# Editing an antibody Fv against a putative pre-16S rRNA nuclease

The target was a putative pre-16S rRNA nuclease from Bacillota.

Target sequence: MLEPKRIGALDIGEKRIGVAISDPMFWTAQAYGTVDAVDEQKAFEEIQKIIKEKNIFRLVLGLPKNMNNTLGPSAQRVLTWKERLETIENLELILQDERLSTVSANRILMESGVRRENRKHVVDQIAASYILQTHLDRGVK

Starting Fv, numbered sequentially along each chain: VH: QVQLVESGGNVVQPGRSLRLSCTASGFTFSSYFMHWVRQAPDKGLEWVAIIDNDGSTTFYADSVKGRFTISRDNSKDTLYLQMNSLRAEDTAVYYCAKNLDPYTADGGMDVWGQGTTVTVSS VL: DIQMTQSPSTLSASVGDRVTITCRASQSISDYLAWYQQKPGKAPKLLIYKADTLESGVPSRFSGSGSGTEFTLTISGLQPDDFATYYCQQFKKGVTFGQGTKVEIK

Predicted structure:
């Protein structure tokens, strides 16, 4: 029995990577979890496991450019991860301008009612899910 | 050869429950997303629910959310619709339908059953 | 919710006519649209999916076009078998049918 195809997204941070996956109909983004990014090889192996178990065929990466359109350390971190992820068979990688994602993620956080002490975990997952939902809303071709 | 056959339609009073079945044959049932679609007398088509190929993901129309449950038993090649708290506006012919392509909701509904009639009246 | 509005609601035509039915979405659905034909007492039959792709076994006089919010179904050279009700259906987000267009003999 094959797992239905899904699209995923990563919000790649220095210490944590937020993970979101689509439903099999590609209608909604669902927060999936957070991967510890301190040990990058372990993080990569966890991401590979998620990709295999959820039959992810496309992975959307948020690219946080500076407002002057330059690439800072966070954007360079994403590009380094992209090179690593390109070794995974049958996976399409999409870079998405995270500046647009940030505006919508802030709106979701304001509407959520999440307590302050839980915000870090929720913010990572919300950011990944917003990156993914933006991709789904544009048409999934 | 590809065939869907609905059953379980009946006349029931408001507030009661009913379970519909849809038996599939001629294709690999466990590979396809399945729908329920209904049509009230002299009215248009109304989508009711979708379920993915292994039953793990479901979506419902707002009009039935919380009252209806779509499910499947892949070992019996059978799709189900559990209808609770039935109302007069649920009166319709209920169709099951197969999604065109395996493992996706893309395309349309290429195979439909002949339908089973549910009448909710006092 | 994405609303689908068909026009006209009823259409009278003669055999041989060119018939066009319009379906409008309340927001962009890209090409995630299907067309169905339904005759009284029968289940719907898929005609077109992905806005313009003809389902196997459907006569070539049926064609679909459009993208985004505006879509058309065209029947070129209407035949007696084509008097029926036609529905559009989106699957971009959820599933929504149009209200139907009845094609009647003039």
């Amino acid at each position: 029995m094959l797992e239905p195809k899904r699209i995923g997204a990563l919000d790649i941070g220095e210490k944590r990577i937020g993970v979101a996956i689509s439903d099999p109909m590609f209608w909604t983004a669902q927060a999936y979890g957070t991967v510890d990014a301190v040990d990058e090889q372990k993080a990569f192996e966890e991401i590979q496991k998620i990709i295999k178990e959820k039959n992810i065929f496309r992975l959307v990466l948020g690219l946080p450019k500076n407002m002057n359109n330059t690439l800072g350390p966070s954007a360079q971190r994403v590009l380094t991860w992209k090179e690593r992820l390109e070794t995974i068979e049958n996976l399409e990688l999409i870079l998405q301008d995270e500046r647009l994602s940030t505006v919508s993620a802030n709106r979701i956080l304001m509407e959520s009612g999440v307590r302050r002490e839980n915000r870090k975990h929720v913010v990572d997952q919300i950011a990944a899910s917003y990156i993914l939902q933006t991709h789904l809303d544009r048409g999934v071709k | 050869q590809v065939q869907l056959v609905e059953s379980g339609g009946n006349v029931v009073q408001p507030g009661r429950s009913l379970r519909l079945s849809c038996t599939a044959s001629g294709f690999t049932f466990s590979s396809y997303f399945m729908h329920w679609v209904r049509q009230a007398p002299d009215k248009g088509l109304e989508w009711v629910a979708i379920i993915d190929n292994d039953g793990s993901t479901t979506f419902y129309a707002d009009s039935v959310k919380g009252r209806f449950t779509i499910s499947r038993d892949n070992s019996k090649d059978t799709l189900y619709l559990q209808m609770n708290s039935l109302r007069a506006e649920d009166t319709a012919v209920y169709y099951c339908a197969k999604n065109l392509d395996p493992y996706t909701a893309d395309g349309g509904m290429d195979v439909w059953g002949q339908g089973t009639t549910v009448t909710v009246s006092s | 919710d994405i609303q689908m509005t068909q026009s006209p609601s009823t259409l009278s035509a003669s055999v041989g006519d060119r018939v066009t039915i319009t379906c409008r979405a309340s927001q962009s659905i890209s090409d995630y649209l299907a067309w169905y034909q339904q005759k009284p007492g029968k289940a719907p039959k898929l005609l077109i999916y992905k806005a313009d792709t003809l389902e196997s076994g459907v006569p070539s006089r049926f064609s679909g076009s459009g993208s985004g919010t505006e879509f058309t179904l065209t029947i070129s050279g209407l035949q007696p078998d084509d008097f029926a009700t036609y529905y559009c259906q989106q699957f971009k987000k959820g599933v929504t049918f149009g209200q139907g267009t009845k094609v009647e003999i003039k």

All structures and outcomes here are computed predictions, and none was checked by experiment.

The first step was heavy-chain D52F, in CDR-H2, where the aspartate rested against target Pro24. The edit was predicted to be neutral. Phenylalanine spread across target Asp23, Pro24 and Met25, but heavy-chain Ile50 lost its contact with that methionine, and heavy-chain Asn53 lost a hydrogen bond to the target's Leu2 backbone. Gains and losses may have cancelled, and the starting design remained the current lead.

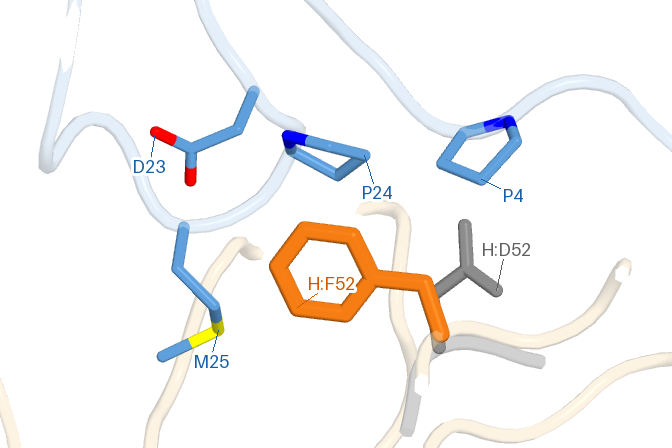
Heavy-chain D52F beside target Pro4, Asp23, Pro24 and Met25, with the old side chain gray, the new one orange and target residues blue. Here and below, any dashes link polar atoms that lie close in one sampled model; the discussion ignores those that don't recur across predictions.

Light-chain D31L replaced a CDR-L1 aspartate that formed a salt bridge with target Lys141. The prediction was neutral, and the edit was not kept. Leucine found no steady partner, which suggests that the salt bridge contributed little, as is common for charge pairs exposed to water.

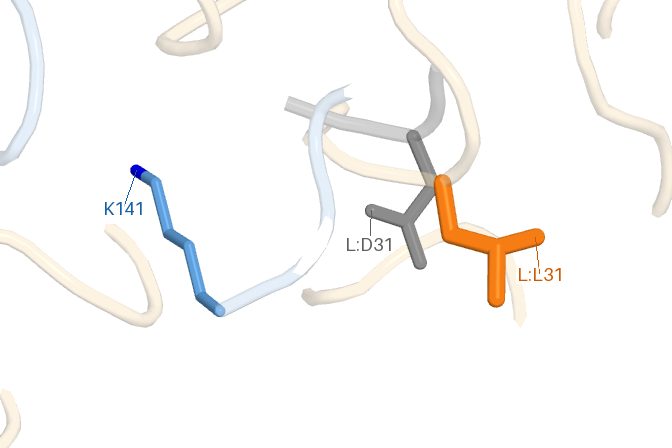
Light-chain D31L with target Lys141.

The next step paired heavy-chain T57R with light-chain K92Y. The CDR-H2 threonine lay against target Pro24 and Met25, while the CDR-L3 lysine hydrogen-bonded to the backbone of target Leu136 and Asp137. Together the edits were predicted to be strongly deleterious, and both were dropped. The antibody could not be placed reliably, leaving no contacts to interpret. A long, charged arginine may fit poorly in the threonine's place, but either edit could have been responsible.

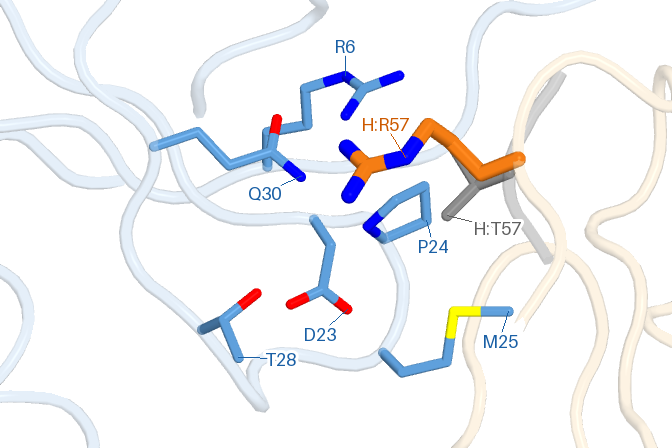
Heavy-chain T57R, overlaid on the earlier design's pose, near target Asp23, Pro24, Met25 and Thr28.

Light-chain Y32K and K92L changed two residues that hydrogen-bonded to the target's backbone: the CDR-L1 tyrosine at Val140, and the CDR-L3 lysine at Leu136 and Asp137. This pair was predicted to be beneficial, and the variant became the current lead. Light-chain Lys32 settled against target Gly139, while the new leucine only grazed the surface. Light-chain Ser30 gained a hydrogen bond to that glycine's backbone. Target Trp27 gained packing from heavy-chain framework residue Trp47 but lost its bond to the backbone of light-chain Phe91. The light chain may have seated better against the target's C-terminal end, though neither edit can be credited alone.

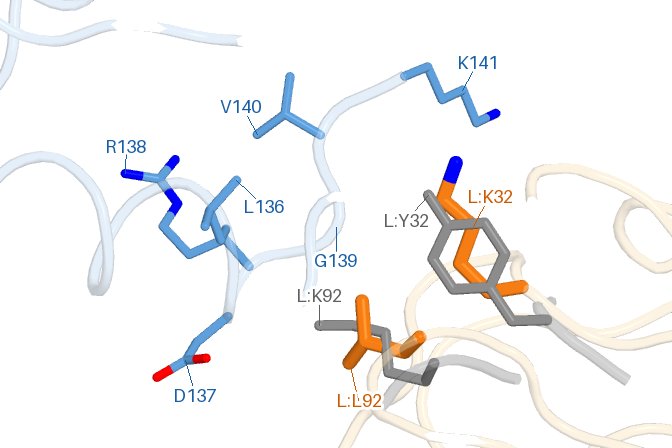
Light-chain Y32K and K92L alongside target Leu136 through Lys141.

Heavy-chain N53I and A105V came next. The CDR-H2 asparagine only brushed target Leu2 and Pro4, and the CDR-H3 alanine sat against target Met25. The predicted effect was neutral, so neither was retained. Isoleucine reached target Pro4 and valine kept the methionine contact, while the light chain regained one polar interaction and lost two. The extra hydrophobic bulk apparently offered no net advantage.

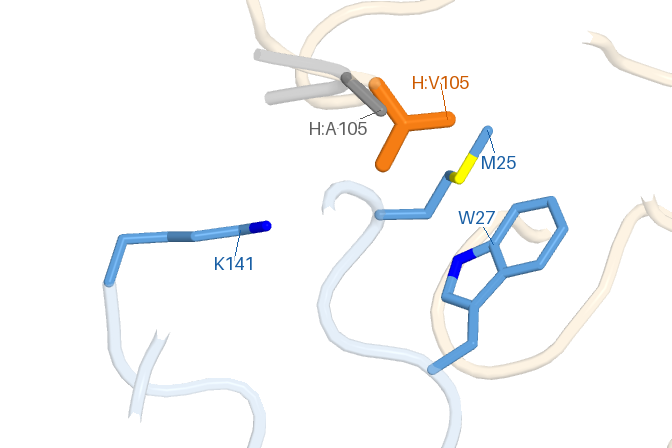
Heavy-chain A105V with target Met25, Trp27 and Lys141.

Light-chain L92F enlarged the CDR-L3 leucine that skimmed target Phe26, Trp27, Leu136, Asp137 and Gly139. It was predicted to be neutral, and leucine stayed. The ring packed against target Asp137 and Gly139, and the residue's backbone hydrogen-bonded to target Trp27. However, light-chain Ser30 and heavy-chain Trp47 lost their recently gained contacts, so one arrangement seems to have been traded for a comparable one.

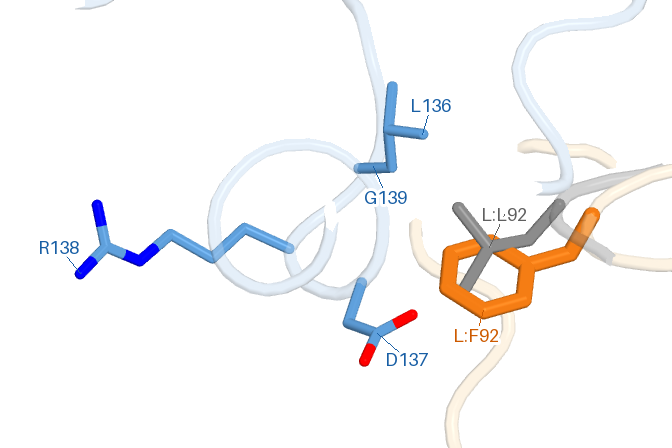
Light-chain L92F next to target Leu136, Asp137, Arg138 and Gly139.

Heavy-chain D52W returned to the CDR-H2 aspartate, which now made only glancing contact with target Pro4, Pro24 and Met25. The prediction was strongly deleterious, and the edit was discarded. Tryptophan covered target Asp23, Pro24 and Met25, as phenylalanine had in the starting design, and heavy-chain Ile50 again lost the methionine. This time heavy-chain Thr57 also came away from target Pro24 and Met25. The larger ring may have pushed its neighbors off the loop.

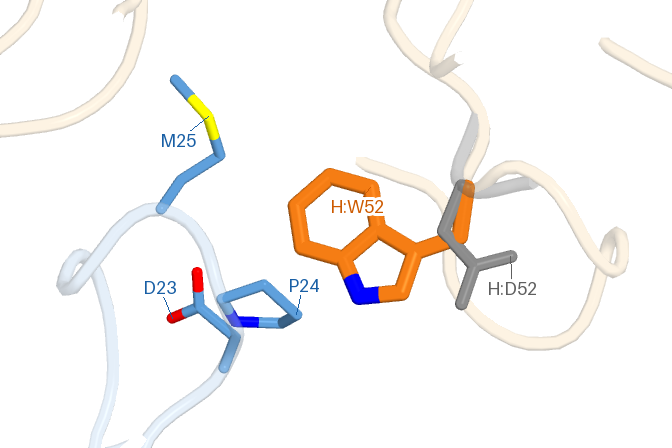
Heavy-chain D52W at target Asp23, Pro24 and Met25, with the old binder overlaid on the new pose.

Another step combined heavy-chain T57G with light-chain S30Y. The threonine packed against target Pro24 and Met25, and the CDR-L1 serine touched target Gly139 and hydrogen-bonded to its backbone. The combination was predicted to be strongly deleterious and was set aside. Glycine kept only faint contact, tyrosine packed and hydrogen-bonded at target Asp137 instead, and the salt bridge from light-chain Asp31 disappeared. Removing the threonine side chain plausibly cost useful packing, although the tyrosine may share the blame.

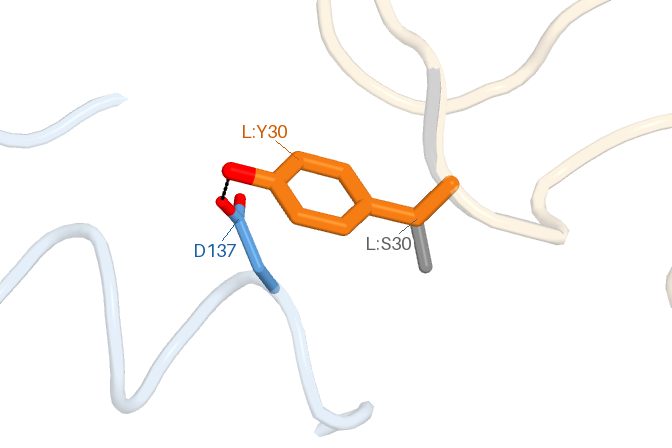
Light-chain S30Y and target Asp137, with the old binder overlaid on the new pose.

Heavy-chain F33Y and I50T made two hydrophobic residues more polar. The CDR-H1 phenylalanine contacted target Pro4, Pro24 and Met25, and the CDR-H2 isoleucine spanned target Met25 and Trp27. These edits were predicted to be strongly deleterious, leaving the current lead in place. Tyrosine no longer packed against target Pro4, the new threonine held only target Trp27, and heavy-chain Thr57 lost its packing. Hydroxyl groups probably suit this nonpolar patch poorly, though the two edits were not tested separately.

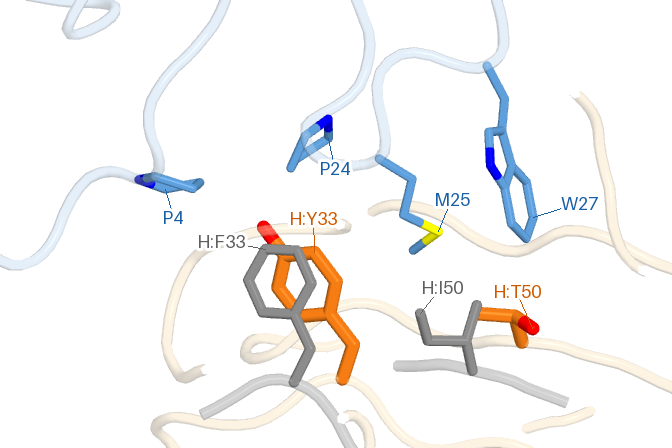
Heavy-chain F33Y and I50T with target Pro4, Pro24, Met25 and Trp27.

Heavy-chain I51Y, in CDR-H2, was tried with light-chain F91M, in CDR-L3. The old residues lightly touched target Met25 and Trp27, respectively. The pair was predicted to be neutral and was not carried forward. Tyrosine stayed at the margin, and the new methionine leaned on target Trp27, seemingly adding too little to matter.

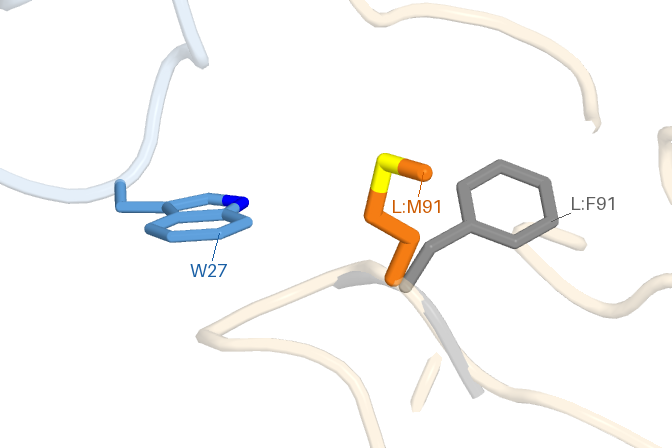
Light-chain F91M beside target Trp27.

Heavy-chain A105R put a long, positive side chain in CDR-H3, where alanine had rested on target Met25. Predicted to be beneficial, it joined light-chain Y32K and K92L in the current lead. Arginine packed against target Val140 instead, so its reach may have supplied something that alanine and valine could not. It also lay near target Arg58, a potentially repulsive pairing, and the contacts explain the gain only in part.

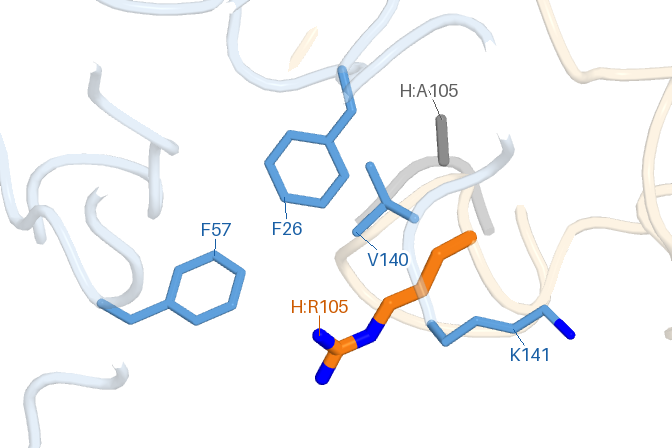
Heavy-chain A105R among target Phe26, Phe57, Val140 and Lys141, with the old binder overlaid on the new pose.

Heavy-chain D52N and light-chain L92G followed. The aspartate still only brushed target Pro4, Pro24 and Met25, whereas the leucine now packed against target Asp137. The step was predicted to be strongly deleterious and was rejected. No dependable model of the complex emerged, so the cause is uncertain. Glycine may have removed packing and loosened CDR-L3, but the loss of the aspartate's charge could also have mattered.

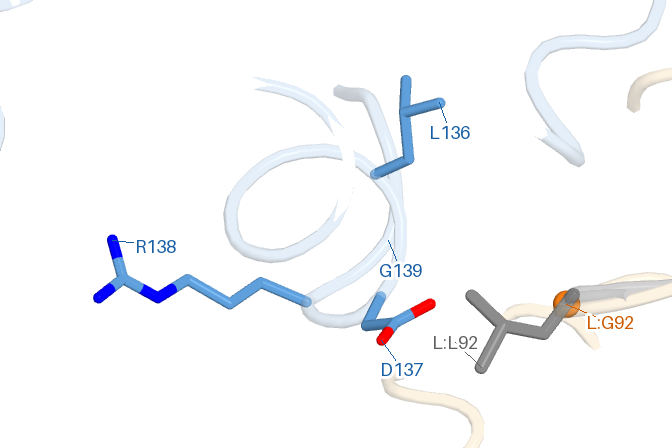
Light-chain L92G, overlaid on the earlier design's pose, near target Leu136 through Gly139.

Light-chain S30W and D31Q altered neighbors in CDR-L1. The serine by now just grazed target Arg138, Gly139 and Lys141, and the aspartate scarcely reached that lysine. The prediction was deleterious, and neither edit was kept. Tryptophan lay against target Gly139 and Lys141, while glutamine made no lasting contact. Although the heavy chain gained some contacts, its Trp47 left target Trp27, and light-chain Lys32 and Leu92 lost target Gly139 and Asp137, respectively. The bulky ring may have displaced more useful packing.

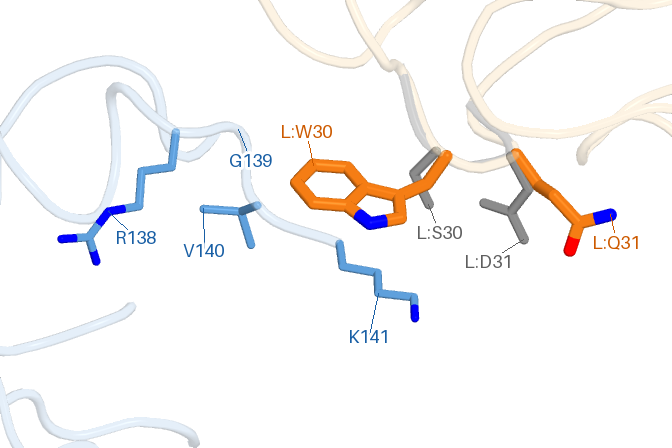
Light-chain S30W and D31Q by target Arg138 through Lys141, with the old binder overlaid on the new pose.

Heavy-chain T104S, in CDR-H3, came with light-chain G94L, in CDR-L3. The threonine had marginal contact with target Met25, as did the glycine with target Trp27. The edits were predicted to be neutral and were not adopted. Serine remained peripheral, and the new leucine packed against target Trp27, a gain perhaps offset by light-chain Leu92 leaving target Asp137.

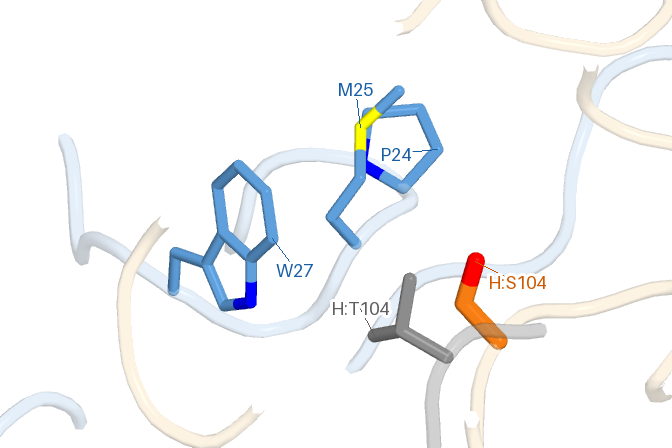
Heavy-chain T104S with target Pro24, Met25 and Trp27.

The best design overall carried heavy-chain A105R with light-chain Y32K and K92L. Its interface was modelled with confidence and predicted to be far better than the starting one.

Final sequence: VH: QVQLVESGGNVVQPGRSLRLSCTASGFTFSSYFMHWVRQAPDKGLEWVAIIDNDGSTTFYADSVKGRFTISRDNSKDTLYLQMNSLRAEDTAVYYCAKNLDPYTRDGGMDVWGQGTTVTVSS VL: DIQMTQSPSTLSASVGDRVTITCRASQSISDKLAWYQQKPGKAPKLLIYKADTLESGVPSRFSGSGSGTEFTLTISGLQPDDFATYYCQQFLKGVTFGQGTKVEIK

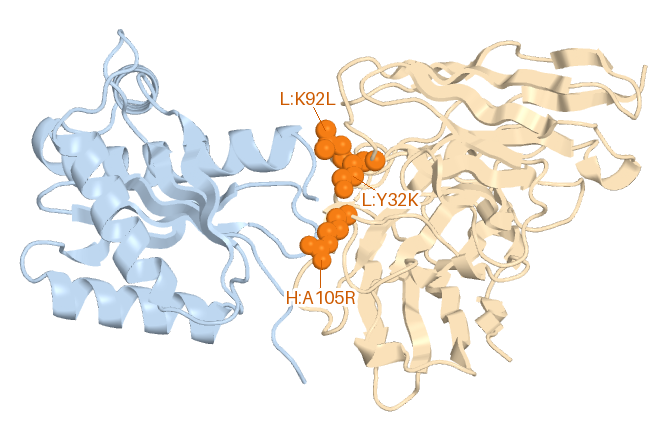
The whole final complex, with the target pale blue, the binder pale orange and side chains that differ from the start as orange spheres.

Against this target, the predictions favored a largely nonpolar cradle around its Pro24, Met25 and Trp27. Aromatic heavy-chain Phe33, Trp47 and Phe59 supplied it, together with the compact, branched heavy-chain Ile50 and Thr57 and light-chain Val95. They also favored contact with target Asp137 through Val140, made by long, positive side chains at heavy-chain 105 and light-chain 32 and by a hydrophobic leucine, or comparably phenylalanine, at light-chain 92.

The clearest single edit to avoid was tryptophan at heavy-chain 52. On the evidence of paired edits only, the predictions also disfavored replacing heavy-chain Thr57, adding polarity at heavy-chain 33 and 50, placing large aromatics at light-chain 30, and reducing light-chain 92 to glycine. Added packing alone seldom improved the predicted interface, and it often came at the expense of existing contacts.